Biochemist: What are the two sequences?

The target, a bacterial RNA methyltransferase or one domain of it: MAYDKKIAEQIREVLPPTTHIEERKMFGGIAFLLDGKMSVGVLNDVLVARVAPEDAEKLLSTKGVRPMDFTGRPMKGFLYVEQEAISTKAALKKWVDRSLSYTKSLPQKKKKR

The starting 84-residue minibinder: SEEEEFDEDEVDEMLEELEKLEKKLKKMGNEKLLEYVKELKRWLREWKKNNDEDEDFDFDFVADPYENLKDVVEEAIKEYEKKR

Structural biologist: The site combines the target's hydrophobic Met26, Phe27, Met38, Phe70, Met75 and Phe78 with basic Arg24, Lys37, Arg50, Arg73 and a lysine-rich tail. The binder meets it with helices 2 and 3 and its loops. Every structure and binding outcome here is computed; nothing is measured.

Biochemist: With p.Phe59Met, p.Asp60Phe and p.Asp71Gln in helix 3, would you predict a stronger or weaker binder?

Structural biologist: Weaker, with no reliable placement on the target. Phe59 originally grazes target Lys109, while Asp60 and Asp71 form salt bridges with target Lys109 and Arg73. Removing two acids facing a basic surface may be the cost. The starting design remains the incumbent, our best so far.

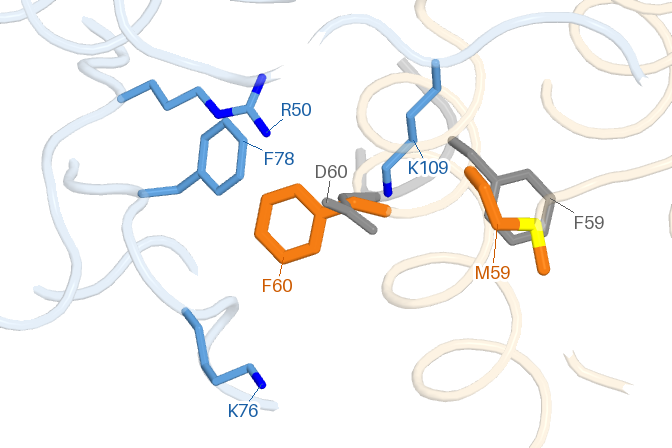
Replacements p.Asp60Phe and p.Phe59Met, laid onto the earlier pose near target Arg50, Lys76, Phe78 and Lys109, with old side chains gray, new ones orange and target residues blue. Each close-up shows one of several predicted models, with close polar atoms joined by dashes; the text counts only contacts that most of the models share.

Biochemist: Do the loop replacements p.Glu3Ser, p.Glu5Ile and p.Glu55Gln reduce predicted affinity?

Structural biologist: No, they leave it about level. All three glutamates only brush the target's tail. Ile5 now packs against target Lys112, but other polar contacts disappear. The incumbent stays.

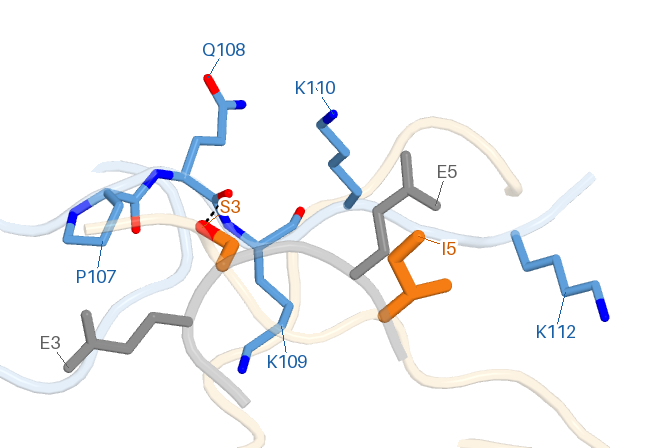
Replacements p.Glu3Ser and p.Glu5Ile beside target Pro107 to Lys110 and Lys112.

Biochemist: Would p.Pro65Thr, in helix 3, bind weaker than the incumbent, or stronger?

Structural biologist: Much stronger, the predictions say. Pro65 rests on target Phe70 and Met75; Thr65 meets target Phe27. Threonine restores the backbone NH that proline lacks, which may let the helix settle better. This becomes the incumbent.

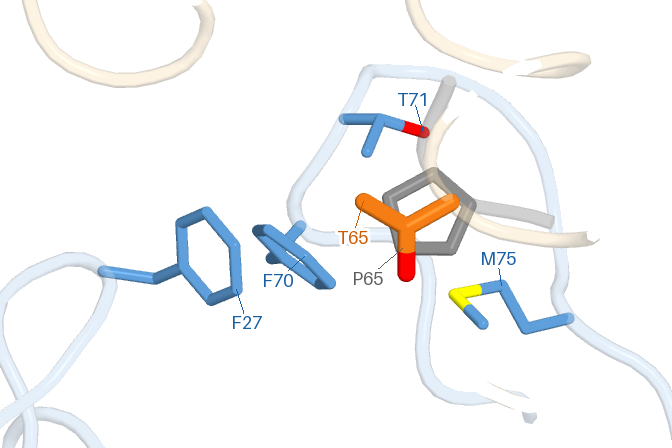
Replacement p.Pro65Thr with target Phe27, Phe70, Thr71 and Met75.

Biochemist: With p.Asp56Gly in a loop and p.Asp64Gln in helix 3, is the prediction stronger or weaker?

Structural biologist: Stronger. Gly56 gives up a salt bridge to target Lys37. But where Asp64 hardly reaches target Met75, the longer Gln64 packs against Met75 and Lys76 and hydrogen-bonds to the latter's backbone. Binder Asp60 also pairs with target Arg50. Either replacement could be responsible, and both carry forward.

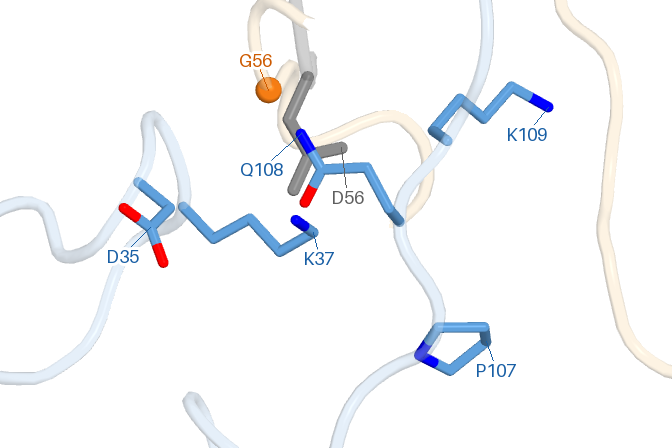
Replacement p.Asp56Gly with target Asp35, Lys37 and Pro107 to Lys109.

Biochemist: Do p.Trp43Phe in helix 2 and p.Asn51Asp in the following loop lower predicted affinity?

Structural biologist: No, it is about unchanged. The smaller ring still covers target Arg24 and Met26, and position 51 has no lasting contact either way. Neither is kept.

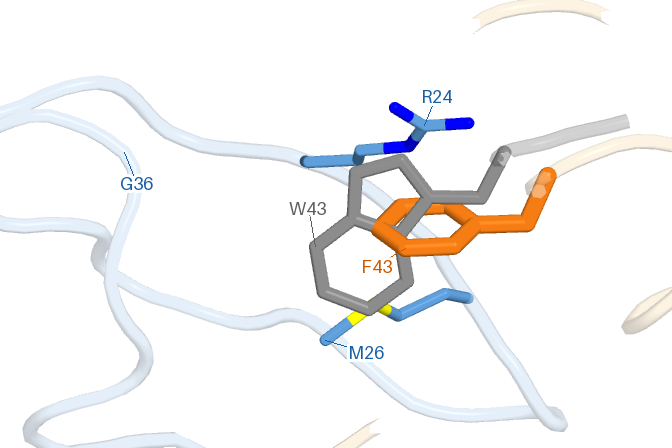
Replacement p.Trp43Phe with target Arg24, Met26 and Gly36.

Biochemist: Would p.Glu2Val with p.Asp7Asn, in the N-terminal loop, bind weaker or stronger?

Structural biologist: Probably neither; they model as roughly equal to the incumbent, which stays. Position 2 remains unengaged, and Asn7 loses the salt bridge to target Lys112, suggesting that pairing is dispensable.

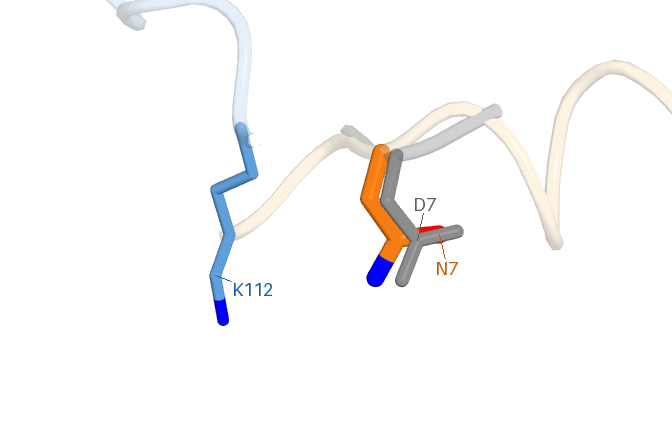
Replacement p.Asp7Asn beside target Lys112.

Biochemist: Take p.Asp7Thr, with p.Lys32Tyr and p.Tyr36Ile in helix 2. Would you expect a stronger or weaker binder?

Structural biologist: Stronger, as modelled. Thr7 lets go of target Lys112. Lys32 only skims target Met1, whereas Tyr32 packs against target Phe70 and hydrogen-bonds to its backbone. Ile36 retains tyrosine's contacts with target Phe27 and Phe70, and binder Leu33 gains target Thr71. A closer fit around that loop is plausible, though no replacement is isolated. All three enter the incumbent.

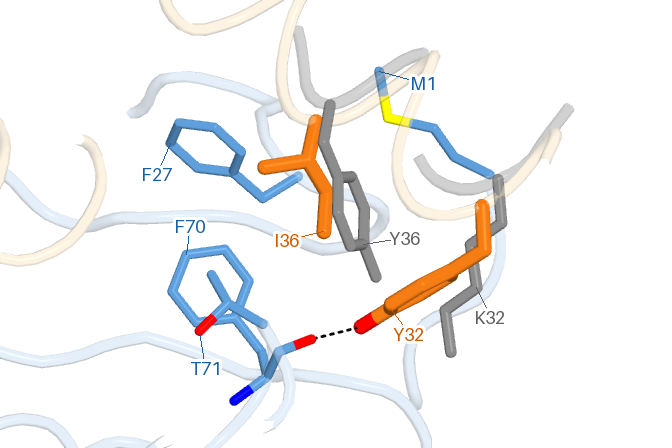
Replacements p.Tyr36Ile and p.Lys32Tyr with target Met1, Phe27, Phe70 and Thr71.

Biochemist: Do p.Glu2Phe, p.Glu4Met and p.Phe59Tyr reduce predicted affinity?

Structural biologist: No, it barely moves. Neither new N-terminal side chain finds a steady partner, and Tyr59 only grazes target Lys109, where Phe59 packs. None is kept.

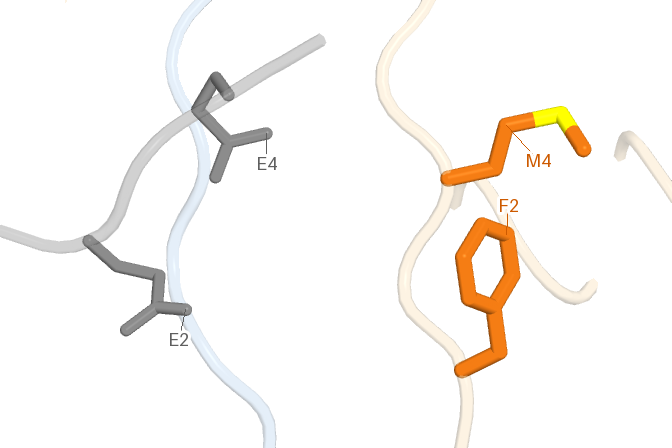
Replacements p.Glu4Met and p.Glu2Phe, with the old binder laid onto the new pose and no target residue close enough to draw.

Biochemist: Would p.Trp43Phe with p.Asn68Val, in helix 3, bind weaker or stronger?

Structural biologist: Weaker, by prediction, so the incumbent holds. Phe43 keeps tryptophan's partners. Val68 packs against target Thr71, Arg73 and Met75 but cannot make asparagine's hydrogen bond to the target's Pro74 backbone. Since Phe43 is tolerated in an earlier round, suspicion falls on Val68.

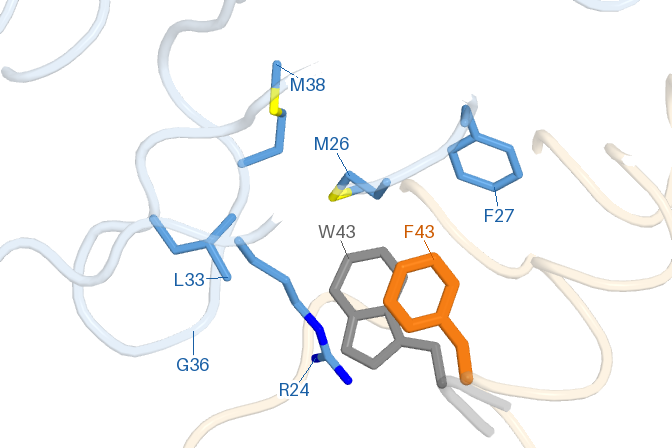
Replacement p.Trp43Phe with target Arg24, Met26, Phe27, Leu33, Gly36 and Met38.

Biochemist: With p.Glu4Pro alone, is the predicted binder stronger or weaker?

Structural biologist: Neither; comparable to before. Glu4 merely skims the target's tail, so little seems lost when proline leaves it. The incumbent stays.

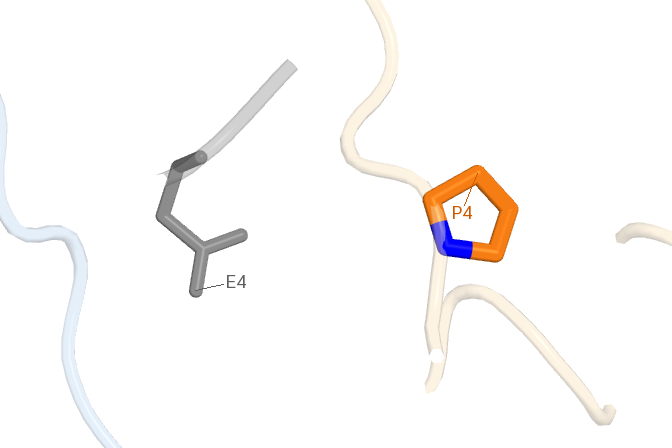
Replacement p.Glu4Pro, with the old binder laid onto the new pose and no target residue close enough to draw.

Biochemist: Does p.Phe6Val, in the same loop, reduce predicted affinity?

Structural biologist: No, it stays about the same. Phe6 brushes target Lys110; Val6 packs against target Lys109 and makes backbone hydrogen bonds with Lys110 and Lys112. Contacts with this probably mobile tail seem to earn little, and Val6 is not kept.

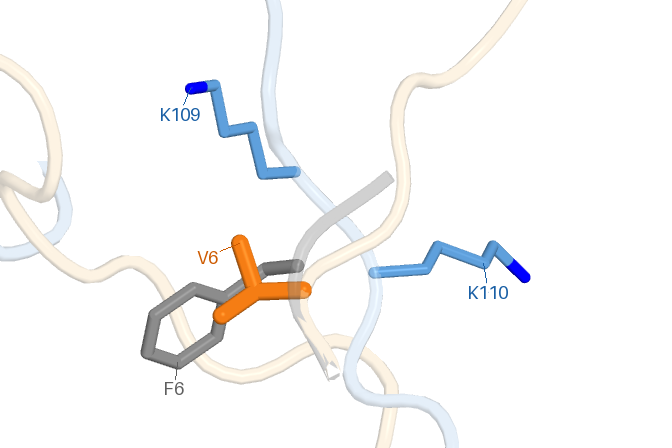
Replacement p.Phe6Val beside target Lys109 and Lys110.

Biochemist: Would p.Glu2Leu, p.Glu4Leu and p.Ile36His bind weaker or stronger?

Structural biologist: Weaker, the models suggest. Neither leucine engages the target. His36 still meets target Phe27 and Phe70, but binder Tyr32 and Thr65 stop packing on Phe70, and binder Leu33 leaves target Thr71. A polar ring may suit this greasy spot poorly. We keep the incumbent.

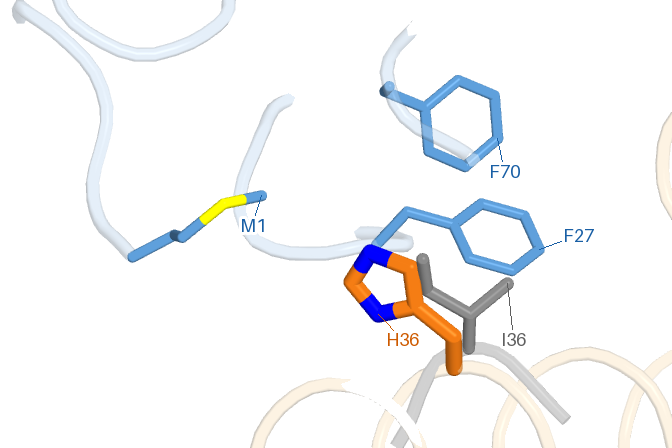
Replacement p.Ile36His with target Met1, Phe27 and Phe70.

Biochemist: With p.Phe6Ile, p.Leu33Ile and p.Leu69Ala, would you predict stronger or weaker binding?

Structural biologist: Weaker. Position 6 still only brushes the tail. Leu33 and Leu69, from helices 2 and 3, both pack against target Thr71; Ile33 scarcely reaches it and Ala69 loses it. That thinner packing is the likely cost, and the incumbent stands.

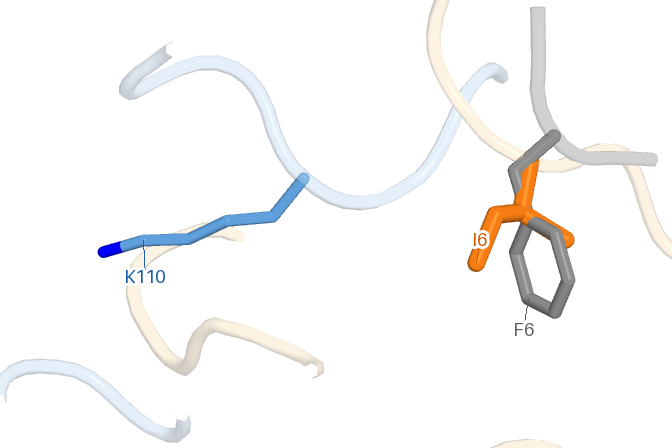
Replacement p.Phe6Ile beside target Lys110.

Biochemist: Do p.Glu8Arg in helix 1, p.Glu55Asp and p.Leu69Tyr reduce predicted affinity?

Structural biologist: Yes, sharply. Arg8 loses a faint tail contact, while Asp55 packs against target Lys110. Tyr69 reaches target Phe70 as well as Thr71, but binder Tyr32 and Leu33 lose their hold on those residues. The bulkier ring may crowd them out. Nothing carries forward.

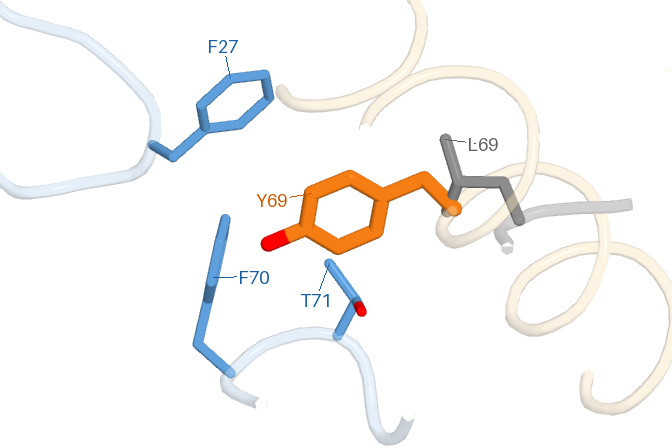
Replacement p.Leu69Tyr with target Phe27, Phe70 and Thr71.

Biochemist: Would p.Glu4Leu with p.Leu40Ile, in helix 2, bind weaker or stronger?

Structural biologist: Probably neither; the predictions are roughly equal. Leu4 picks up target Lys112, and Ile40, the same size as leucine, preserves packing on target Phe27. The incumbent remains.

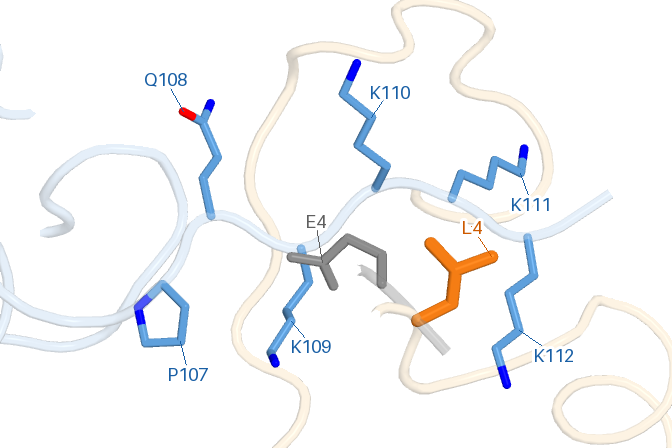
Replacement p.Glu4Leu beside target Pro107 to Lys112.

Biochemist: With p.Leu40Val, the loop replacement p.Glu53Asn and p.Asn68Thr, is the prediction stronger or weaker?

Structural biologist: Weaker, so none is kept. Val40 still touches target Phe27, and Asn53 loses only a glancing tail contact. Thr68 hydrogen-bonds to target Thr71 instead of the Pro74 backbone. As with Val68, binder Leu33, Asp58 and Phe61 each lose a contact, hinting that a beta-branched residue at 68 shifts the fit.

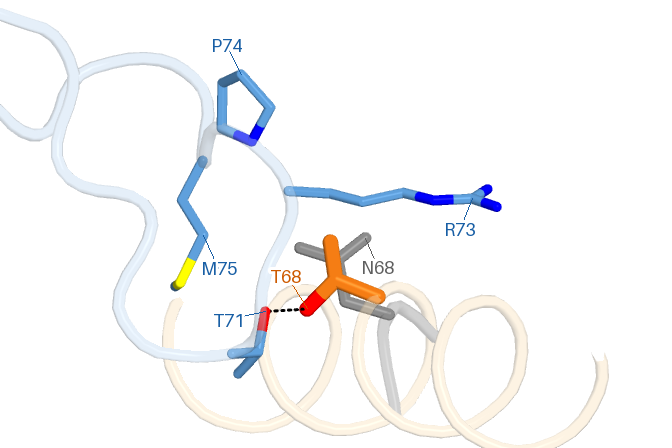
Replacement p.Asn68Thr with target Thr71, Arg73, Pro74 and Met75.

Biochemist: Do p.Glu46Gln in helix 2, p.Glu53His and p.Asp71His reduce predicted affinity?

Structural biologist: No, they leave it much as it is. Gln46 trades a salt bridge with target Arg24 for a hydrogen bond. His53 bonds to target Lys109 through backbone, and His71 engages target Arg73 as binder Glu75 releases it. These exchanges may cancel out; the incumbent stays.

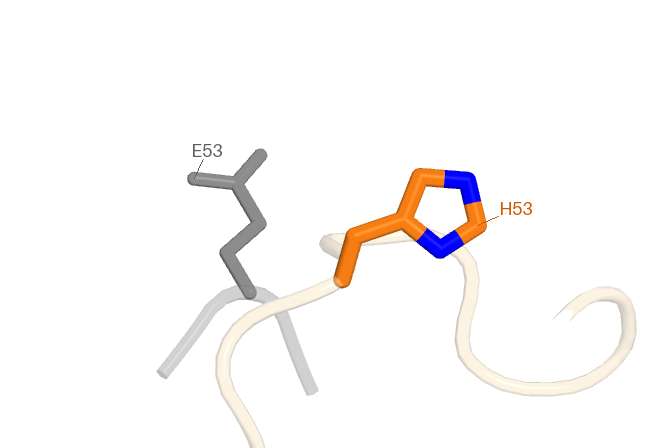
Replacement p.Glu53His, with the old binder laid onto the new pose and no target residue close enough to draw.

Biochemist: Would p.Phe6Tyr, p.Leu40Ala and the loop replacement p.Phe57Ile bind weaker or stronger?

Structural biologist: Far weaker, by prediction. Tyr6 still just skims the tail. Ala40 hardly reaches target Phe27, Ile57 loses a backbone hydrogen bond to target Lys37, and binder Asp58 loses one to target Gly36. Either the shrunken side chain or the disturbed loop could account for it. The incumbent holds.

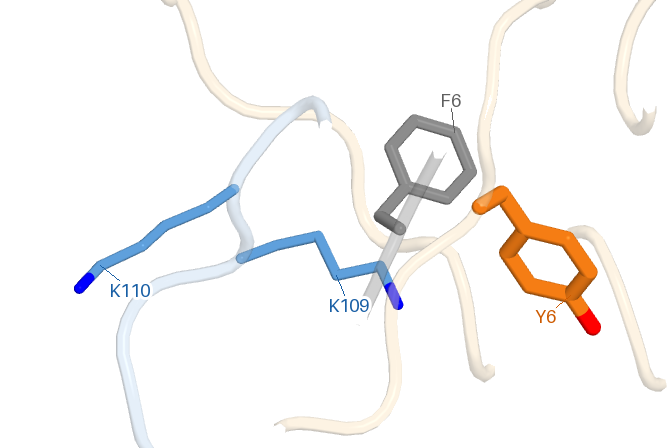
Replacement p.Phe6Tyr beside target Lys109 and Lys110.

Biochemist: With p.Ile36Phe, plus p.Leu69Gln and p.Glu75Asp in helix 3, would you expect stronger or weaker binding?

Structural biologist: Much weaker, as computed. Phe36 keeps target Phe27 and Phe70, and Asp75 keeps the salt bridge to target Arg73. Gln69 swaps packing on target Thr71 for a hydrogen bond to its backbone, while binder Tyr32 and Leu33 lose their packing. Added bulk at 36 or polarity at 69 may be responsible. None is kept.

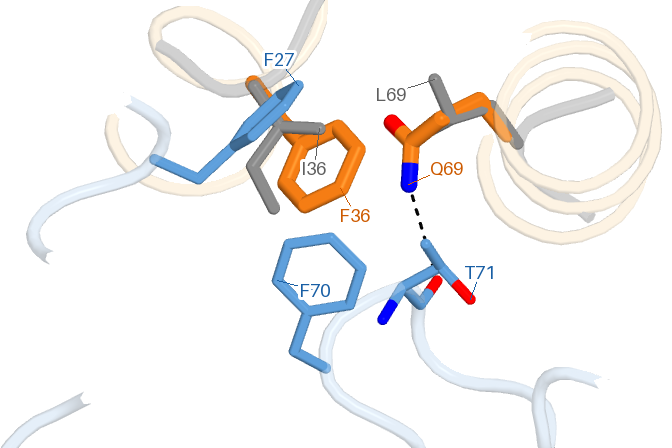
Replacements p.Ile36Phe and p.Leu69Gln with target Phe27, Phe70 and Thr71.

Biochemist: Which design comes out best?

Structural biologist: The incumbent from round seven, carrying p.Asp7Thr, p.Lys32Tyr, p.Tyr36Ile, p.Asp56Gly, p.Asp64Gln and p.Pro65Thr. It is predicted to bind far better than the start, with a confidently modelled interface.

Its sequence: SEEEEFTEDEVDEMLEELEKLEKKLKKMGNEYLLEIVKELKRWLREWKKNNDEDEGFDFDFVAQTYENLKDVVEEAIKEYEKKR

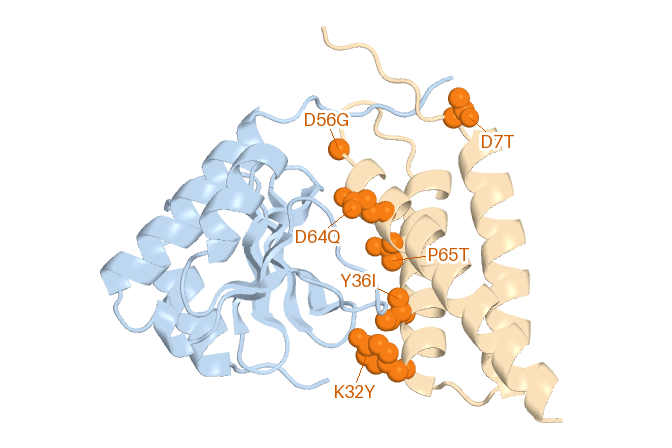
The final complex, with the target pale blue, the binder pale orange and side chains that differ from the start as orange spheres.

Biochemist: What does this target want from a binder?

Structural biologist: The predictions favor close, largely hydrophobic packing around target Phe27, Phe70 and Thr71, from binder Tyr32, Leu33, Ile36, Thr65, Leu69 and a leucine-sized residue at 40. Binder Phe61 covers target Phe27, Met38, Phe70, Met75 and Phe78, and an aromatic at 43 lies over target Arg24 and Met26. Around these, the favored design has Gln64 and Asn68 hydrogen-bonding to target backbone, and Asp58 and Asp60 pairing with target Arg50.

They disfavor proline at 65 and, with less certainty because the replacements come in groups, histidine or phenylalanine at 36, alanine at 40, beta-branching at 68, and small, polar or aromatic substitutes for Leu69. Extra contacts between the binder's N-terminus and the target's basic tail bring no clear predicted gain.